An arginine projecting from a loop was the most distinctive residue of the site, offering a binder a positive charge, hydrogen-bond donors and an aliphatic stem to lie against. It belonged to the target, a lipocalin-like domain-containing protein from Bacteroidales.

Target sequence: MKNFTLIACLTLGLISCSNTGYEKKIPGSWCEPIPGRAQDVQGIKFQKDGKASSINMATLQYKSWKINGKTLILEGESTGNRQTLHFSDTLNIIQLDKDQLILKKGVGYQIHYKRYN

Starting minibinder, 73 residues: EEVFEDENDIVYSKVKLDGDSGLIKAAVEDENGNLLSTIHTPVKPEDLKDPKARKKVRKLAKEDAKEFKEKQQ

Predicted complex (target, then binder):
Amino acid sequence: MKNFTLIACLTLGLISCSNTGYEKKIPGSWCEPIPGRAQDVQGIKFQKDGKASSINMATLQYKSWKINGKTLILEGESTGNRQTLHFSDTLNIIQLDKDQLILKKGVGYQIHYKRYN
Amino acid sequence: EEVFEDENDIVYSKVKLDGDSGLIKAAVEDENGNLLSTIHTPVKPEDLKDPKARKKVRKLAKEDAKEFKEKQQ
């Protein structure tokens, strides 16, 4: 396994470290429709200070976010079956502009968020 | 794969698998059909492939949704 950190430290030489401006674009509330309920939404609120919170997802509570290049790291707590589990989700940012946030988790799962007032 | 409904006006959706974990989602409603919240129950992908295990995790998701609704009083 090669030293990825060396590549990141020398981005000006070989691989440009992508500063996509994602950290400046992501703050705000981002929601998707709830399946079977077209008028209701669920999602994530991102705060500029790295805090996150959940919208209409009572047992999947995001707490913080971090962006590393095109990767979004979400941390939070999942409560179910009388237990609370801490989680860290790593998602690929496929698209982030003023109106859309498209995330990919794994090989086939994509989440399409729209900015929500 | 599918949206689930039960007798308590709770709508479940299948969580798309992503390797190591997935979620069973349920929409919990008040008596007028207004959304109170969605509820997510963590499951392992292998538990969604076996019919017996799938029935178990669906039952757990229903129990989580009922607990949440009881706390909303």
């Amino acid at each position: 396994m090669k030293n990825f950190t060396l590549i990141a430290c020398l981005t000006l030489g070989l691989i440009s470290c992508s500063n996509t401006g994602y950290e400046k674009k992501i703050p705000g509330s981002w929601c998707e429709p709830i399946p079977g309920r077209a008028q209701d939404v669920q999602g994530i609120k991102f705060q500029k200070d790295g805090k996150a919170s959940s919208i209409n997802m009572a047992t999947l509570q995001y707490k913080s976010w971090k962006i590393n290049g095109k990767t979004l790291i979400l941390e939070g707590e999942s409560t179910g079956n009388r237990q609370t589990l801490h989680f860290s989700d790593t998602l690929n940012i496929i698209q982030l502009d003023k109106d859309q946030l498209i995330l990919k988790k794994g090989v086939g799962y994509q989440i399409h968020y729209k900015r929500y007032n | 794969e599918e949206v689930f409904e039960d007798e308590n006006d709770i709508v479940y959706s299948k969580v798309k698998l992503d390797g190591d974990s997935g979620l069973i989602k349920a929409a919990v409603e008040d008596e007028n059909g207004n959304l109170l919240s969605t509820i997510h129950t963590p499951v392992k992908p292998e538990d969604l492939k076996d019919p017996k295990a799938r029935k178990k995790v669906r039952k757990l998701a229903k129990e989580d949704a009922k607990e949440f609704k009881e706390k909303q009083q």

Nothing was measured at the bench; all structures and effects on binding were computed predictions.

In the starting complex, binder strand 4 ran alongside the target loop from Asn56 to Thr59. Binder Glu29, Gly33 and Leu35 gathered around the target's arginine, Arg37, while helix 2 reached target Gly80, Asn81 and Arg82. Each design introduced substitutions into the best binder so far, termed the baseline.

The substitution p.His40Arg replaced a strand 4 histidine that lay against target Met57 and Leu60 and hydrogen-bonded through its backbone to Thr59. It was predicted to be deleterious. The variant could not be placed reliably on the target; a long, charged side chain probably suited this nonpolar patch less well than a compact ring.

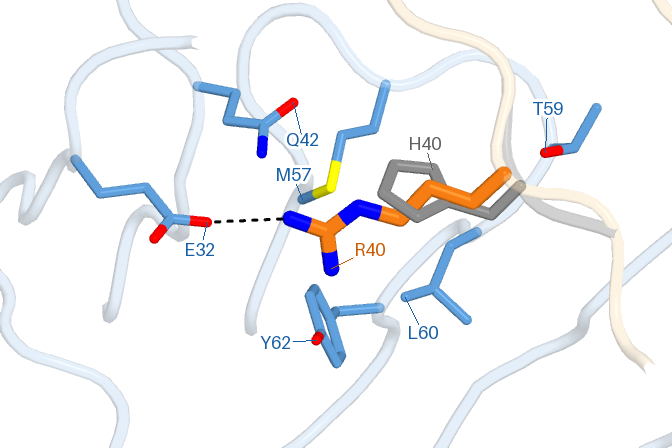
Binder p.His40Arg, with the old side chain in gray, the new one in orange and target residues, including Met57, Thr59 and Leu60, in blue. The close-ups each come from a single predicted structure, whose polar contacts are dashed; the description keeps to bonds found in a majority of the models.

In p.Ser37Val, strand 4 gave up a serine that hydrogen-bonded to the target backbone at Asn56 and Ala58. The predicted effect was deleterious, and no dependable binding geometry emerged. Valine has no hydroxyl, so it presumably left those backbone groups without a partner.

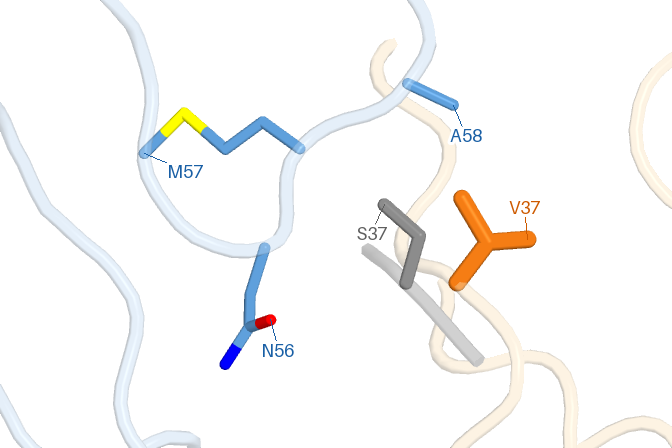
Binder p.Ser37Val beside target Asn56, Met57 and Ala58.

The design p.His40Met exchanged the ring resting on target Met57 and Leu60 for a flexible, nonpolar chain. This was predicted to be deleterious, with the binder's placement uncertain. Together with the arginine result, it suggested that histidine's shape or hydrogen-bonding capacity mattered more than hydrophobicity alone.

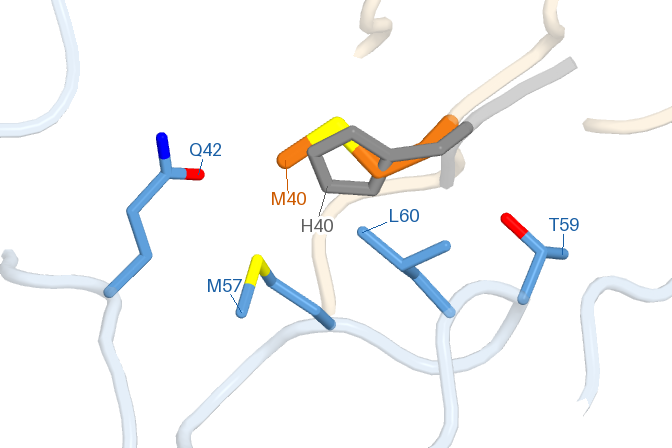
Binder p.His40Met with target Gln42, Met57, Thr59 and Leu60.

On helix 2, p.Asp64Thr altered an aspartate that touched target Gly80 and hydrogen-bonded to the backbone of Asn81. The prediction was deleterious and yielded no trustworthy complex. Threonine may have been unable to reproduce the carboxylate's bond, and its β-branching is generally unfavorable in helices.

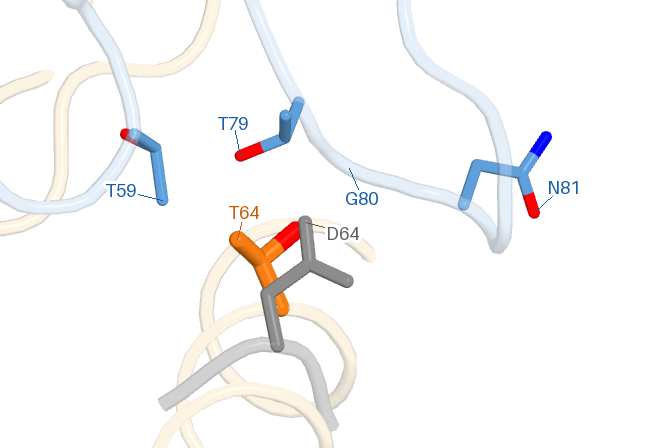
Binder p.Asp64Thr near target Thr59, Thr79, Gly80 and Asn81.

The substitution p.Pro42Met changed a strand 4 proline that only grazed target Ser78. It too was predicted to be deleterious, leaving the binding mode unresolved. So slight a contact did not explain the result, although proline may have helped by restraining the binder's backbone.

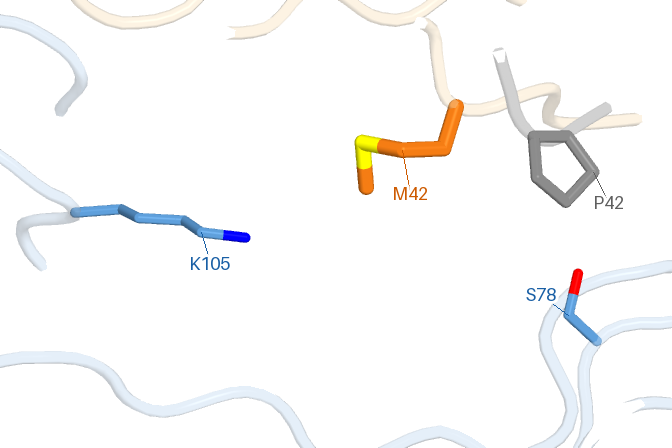
Binder p.Pro42Met with target Ser78 and Lys105.

The design p.Thr38Val/p.Asp64Tyr altered strand 4 and helix 2 together. Binder Thr38 had touched target Ile34, hydrogen-bonded to Gln42 and the Asn56 backbone, and paired its main chain with Asn56 and Ala58; binder Asp64 had engaged target Gly80 and Asn81. The pair was predicted to be deleterious, and its contacts could not be assigned. Loss of either the threonine hydroxyl or the aspartate carboxylate could have been responsible.

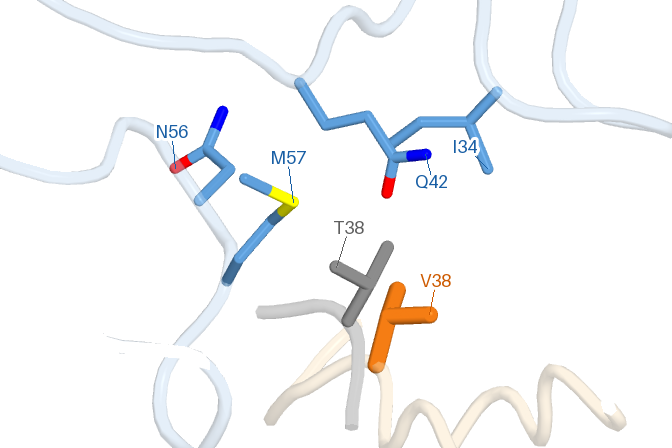
Binder p.Thr38Val among target Ile34, Gln42, Asn56 and Met57.

Within helix 2, p.Glu67Leu/p.Phe68Met replaced a glutamate salt-bridged to target Arg82 and a phenylalanine lying on target Ala58. A deleterious effect was predicted, without a credible bound arrangement. Removing the charge, the rigid ring or both may have loosened the helix's hold.

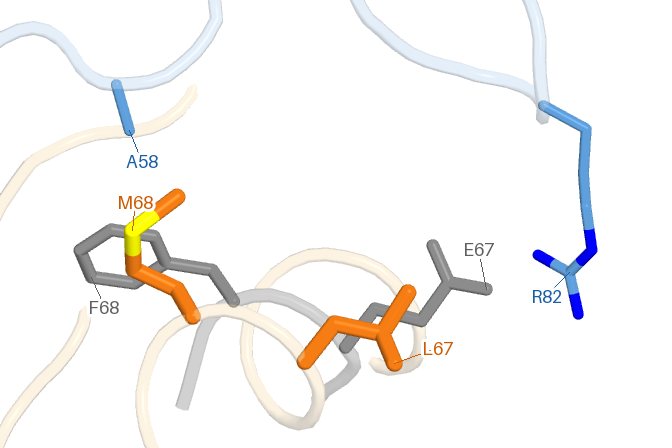
Binder p.Glu67Leu/p.Phe68Met with target Ala58 and Arg82.

With p.Thr38Asn, an amide replaced the strand 4 threonine that contacted target Ile34, Gln42, Asn56 and Ala58. The substitution was predicted to be deleterious, and the complex was poorly defined. Polarity alone seemed insufficient: threonine combines a hydroxyl with a methyl group, which neither asparagine nor valine does.

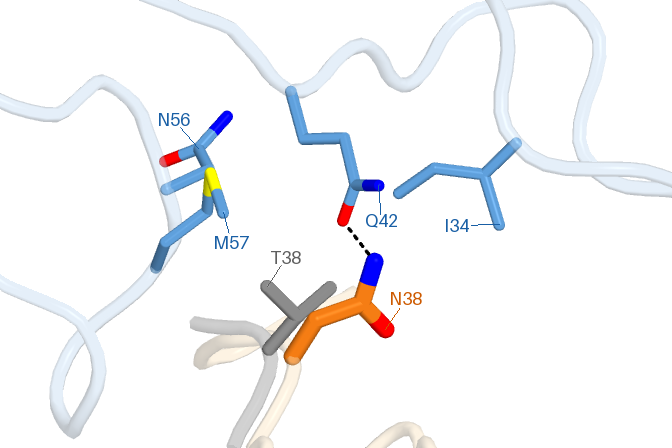
Binder p.Thr38Asn among target Ile34, Gln42, Asn56 and Met57.

The loop substitution p.Leu35Ile reshaped a side chain nestled against target Ile34, Arg37, Asp40 and Asn56. It was deleterious in the prediction, which gave no reliable orientation for the binder. Because the two residues are isomers, the position of the branch probably mattered, through either packing or loop conformation.

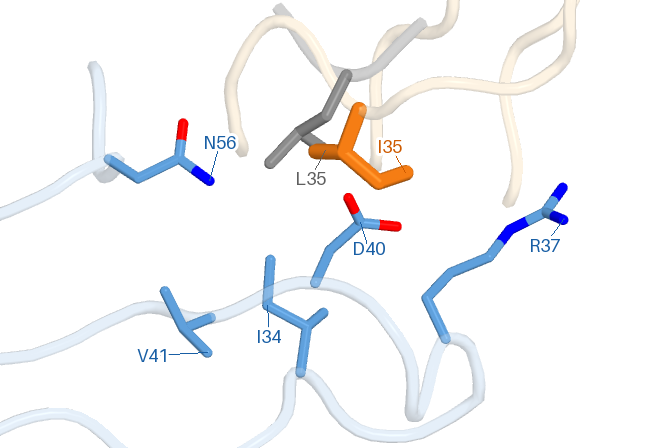
Binder p.Leu35Ile with target Ile34, Arg37, Asp40 and Asn56.

In p.Lys25Glu/p.Pro42Gly, the original strand 3 lysine had brushed target Glu32 and Gln42, and the proline had just reached target Ser78. This design was predicted to be strongly deleterious. Its interface could not be resolved, but repulsion from target Glu32 and a more flexible strand 4 were both plausible contributors.

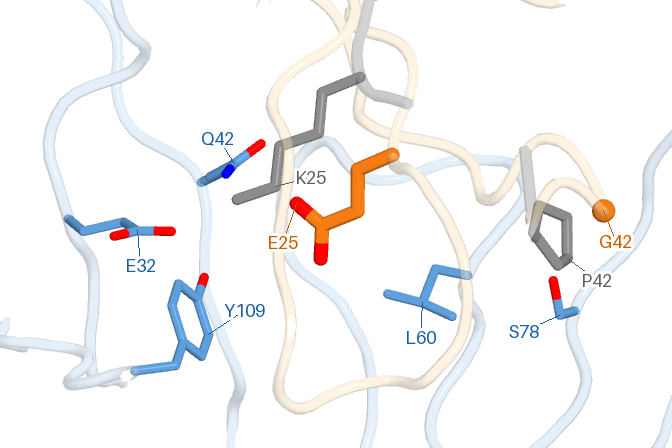
Binder p.Lys25Glu/p.Pro42Gly with target Glu32, Gln42 and Ser78.

The design p.Gly33Glu/p.Ser37Tyr enlarged a loop glycine whose backbone bonded to target Arg37 and the serine that bonded to target Asn56 and Ala58. The combination was predicted to be deleterious, with no settled binding mode. Tyrosine may have been too large for serine's role, or the loop may have needed glycine's conformational freedom.

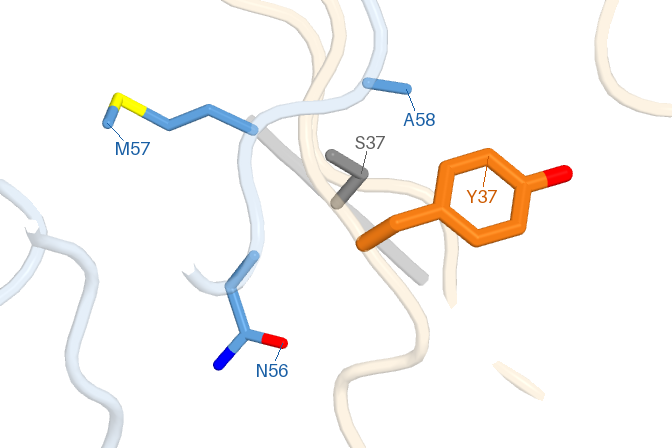
Binder p.Ser37Tyr beside target Asn56, Met57 and Ala58.

The substitutions p.Lys16Glu/p.Phe68Met removed a strand 2 lysine lying against target Tyr109 and the phenylalanine over target Ala58. Their predicted effect was deleterious, and new contacts could not be read with confidence. Both designs containing Met68 had fared worse, but neither isolated it. The starting sequence remained the baseline.

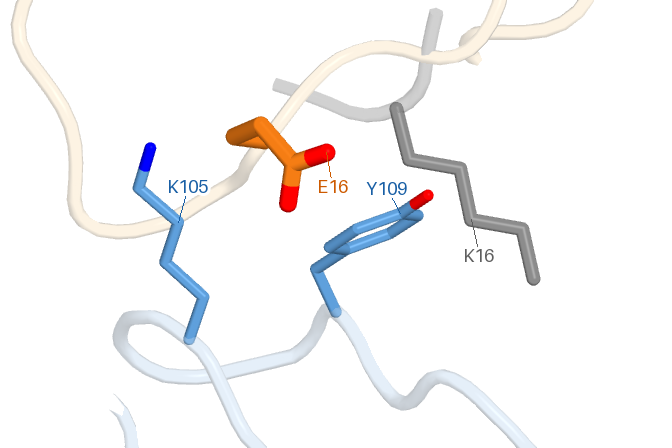
Binder p.Lys16Glu with target Lys105 and Tyr109.

The design p.Glu1Gln/p.Val15Arg changed the N-terminal residue and a strand 2 valine, neither of which made persistent contact with the target. It was predicted to be beneficial and became the baseline. Binder Arg15 formed a salt bridge with target Asp89 and a hydrogen bond to Tyr62, whereas binder Gln1 only skimmed target Tyr109. The arginine, long enough to reach these polar partners, was the likelier contributor, though it was not tested alone.

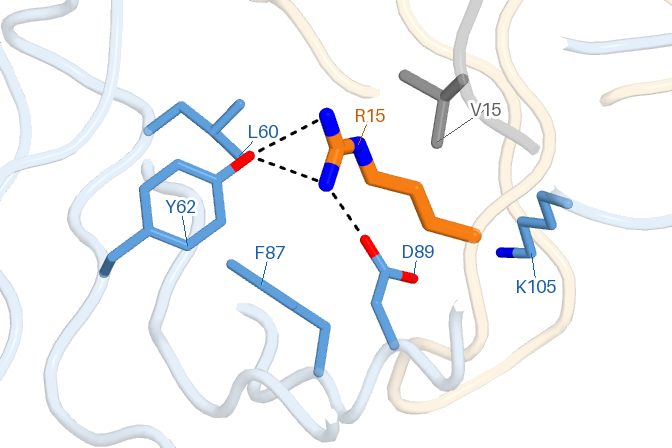
Binder p.Val15Arg with target Tyr62, Phe87, Asp89 and Lys105.

On that background, p.Lys16Pro replaced the neighboring lysine, which now made only glancing contact with target Lys105. The substitution was predicted to be strongly beneficial and was carried forward. Pro16 settled against target Lys105 and Tyr109. Elsewhere, binder Gln1, Val11 and Leu17 gained packing against target Tyr109, Pro35 and Asp89, respectively, while binder Leu35 parted from target Asn56. Proline often disrupts strands, but here its compact ring may have fixed a useful backbone shape while removing a positive charge near the target lysine.

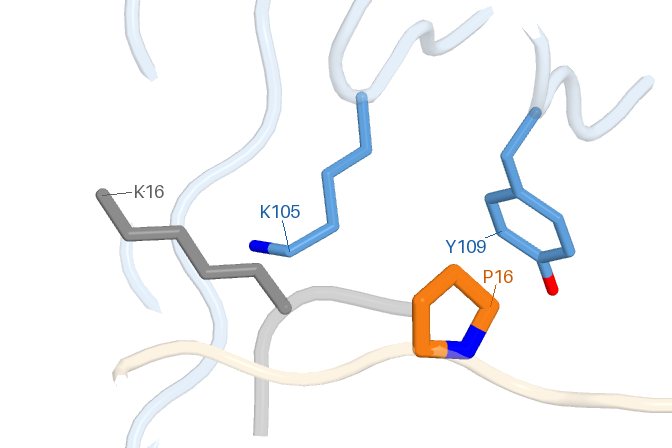
Binder p.Lys16Pro with target Lys105 and Tyr109.

On strand 3, p.Lys25His/p.Ala27Ile replaced a lysine that was by now salt-bridged to target Glu32 and an alanine at the fringe of target Ile34 and Arg37. A strongly deleterious effect was predicted. His25 bonded to the backbone of target Pro35 in place of the salt bridge, and Ile27 pressed against target Ile34, Gly36 and Arg37. Binder Leu23 moved from target Ser78 to Leu60, and binder Asp18 lost its hydrogen bonds to target Ser88. The added packing apparently did not compensate for the polar interactions surrendered.

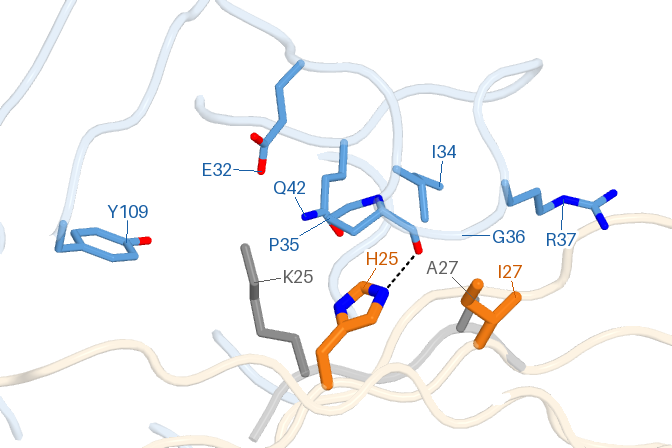
Binder p.Lys25His/p.Ala27Ile with target Glu32, Ile34, Pro35, Gly36 and Arg37.

The design p.Leu17Phe/p.Glu29Ile altered a strand 2 leucine resting on target Phe87 and Asp89, and a strand 3 glutamate that lay along target Arg37 and paired with its charge. It was predicted to be strongly deleterious. Phe17 found no lasting contact, and Ile29 still touched Arg37 but could not form the salt bridge. Hydrogen bonds from binder Arg15 to target Tyr62 and from binder Asp18 to target Ser88 also disappeared. The larger ring may have displaced strand 2, although its effect could not be separated from that of the lost charge.

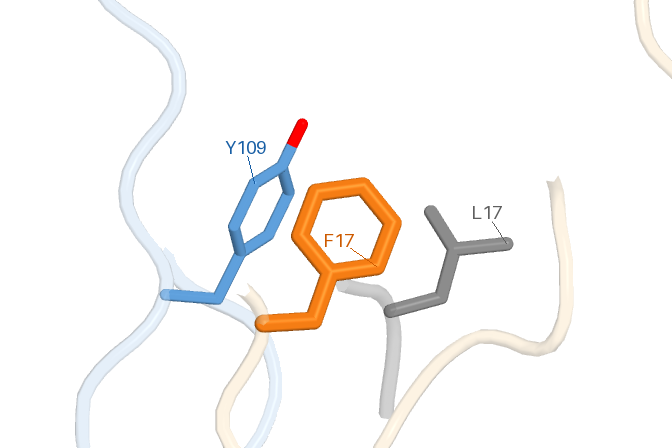
Binder p.Leu17Phe with target Tyr109.

In p.Pro16Glu/p.Pro42Arg, two prolines became charged residues. Pro16 had lain against target Lys105 and Tyr109, while Pro42 in this baseline contacted target Gly80, Gln83 and Leu85 and bonded through its backbone to Asn81. The predicted outcome was strongly deleterious. The binder shifted, with Glu16 touching and hydrogen-bonding to target Tyr109. Arg42 met target Ser78 and Phe87 and formed a salt bridge with Asp89, but came close to the like charge of Lys105. Binder Gln1 and Val11 lost their packing, and binder Arg15 its bond to target Tyr62. The new polar contacts seemed to come at the expense of the overall fit.

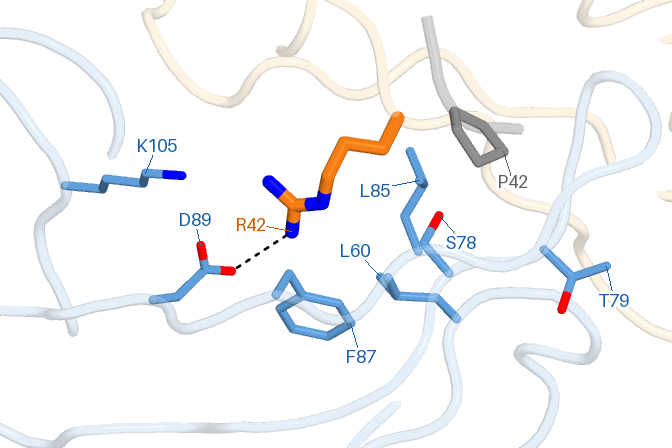
Binder p.Pro42Arg with target Ser78, Phe87, Asp89 and Lys105.

The best design overall was p.Glu1Gln/p.Val15Arg/p.Lys16Pro, which had a confidently modelled interface and was predicted to be far better than the starting binder.

Final sequence: QEVFEDENDIVYSKRPLDGDSGLIKAAVEDENGNLLSTIHTPVKPEDLKDPKARKKVRKLAKEDAKEFKEKQQ

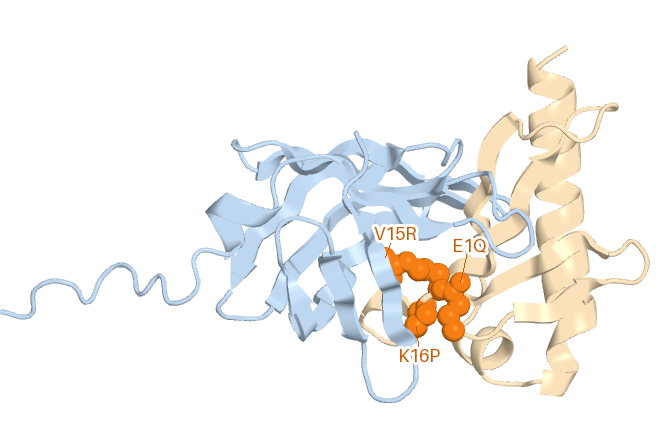
The final complex, with the target in pale blue, the binder in pale orange and the side chains that differ from the start as orange spheres.

Taken together, the predictions favored a binder that laid strand 4 along target Asn56 to Leu60. They preferred a small hydroxyl at binder position 37 for the target backbone, threonine at 38 for Ile34 and Gln42, histidine at 40 for Met57 and Leu60, and proline at 42. Around target Arg37, leucine was preferred to its isomer at binder position 35, and on helix 2 aspartate at 64 suited the target's Asn81 backbone. Binder Lys25 and Glu29, complementing target Glu32 and Arg37, also appeared worth keeping, as did Gly33 and Phe68, although these were changed only in pairs.

The predicted gains centered on strand 2, with arginine at binder position 15 reaching target Tyr62 and Asp89 and, most clearly, proline at 16 meeting target Lys105 and Tyr109. Beside them, binder Leu17 rested on target Phe87, and binder Asp18 engaged target Ser88, Thr90 and Lys105. The predictions disfavored designs that removed short polar side chains bonded to the target backbone, replaced the interface prolines, brought like charges together, or traded salt bridges and hydrogen bonds for hydrophobic bulk.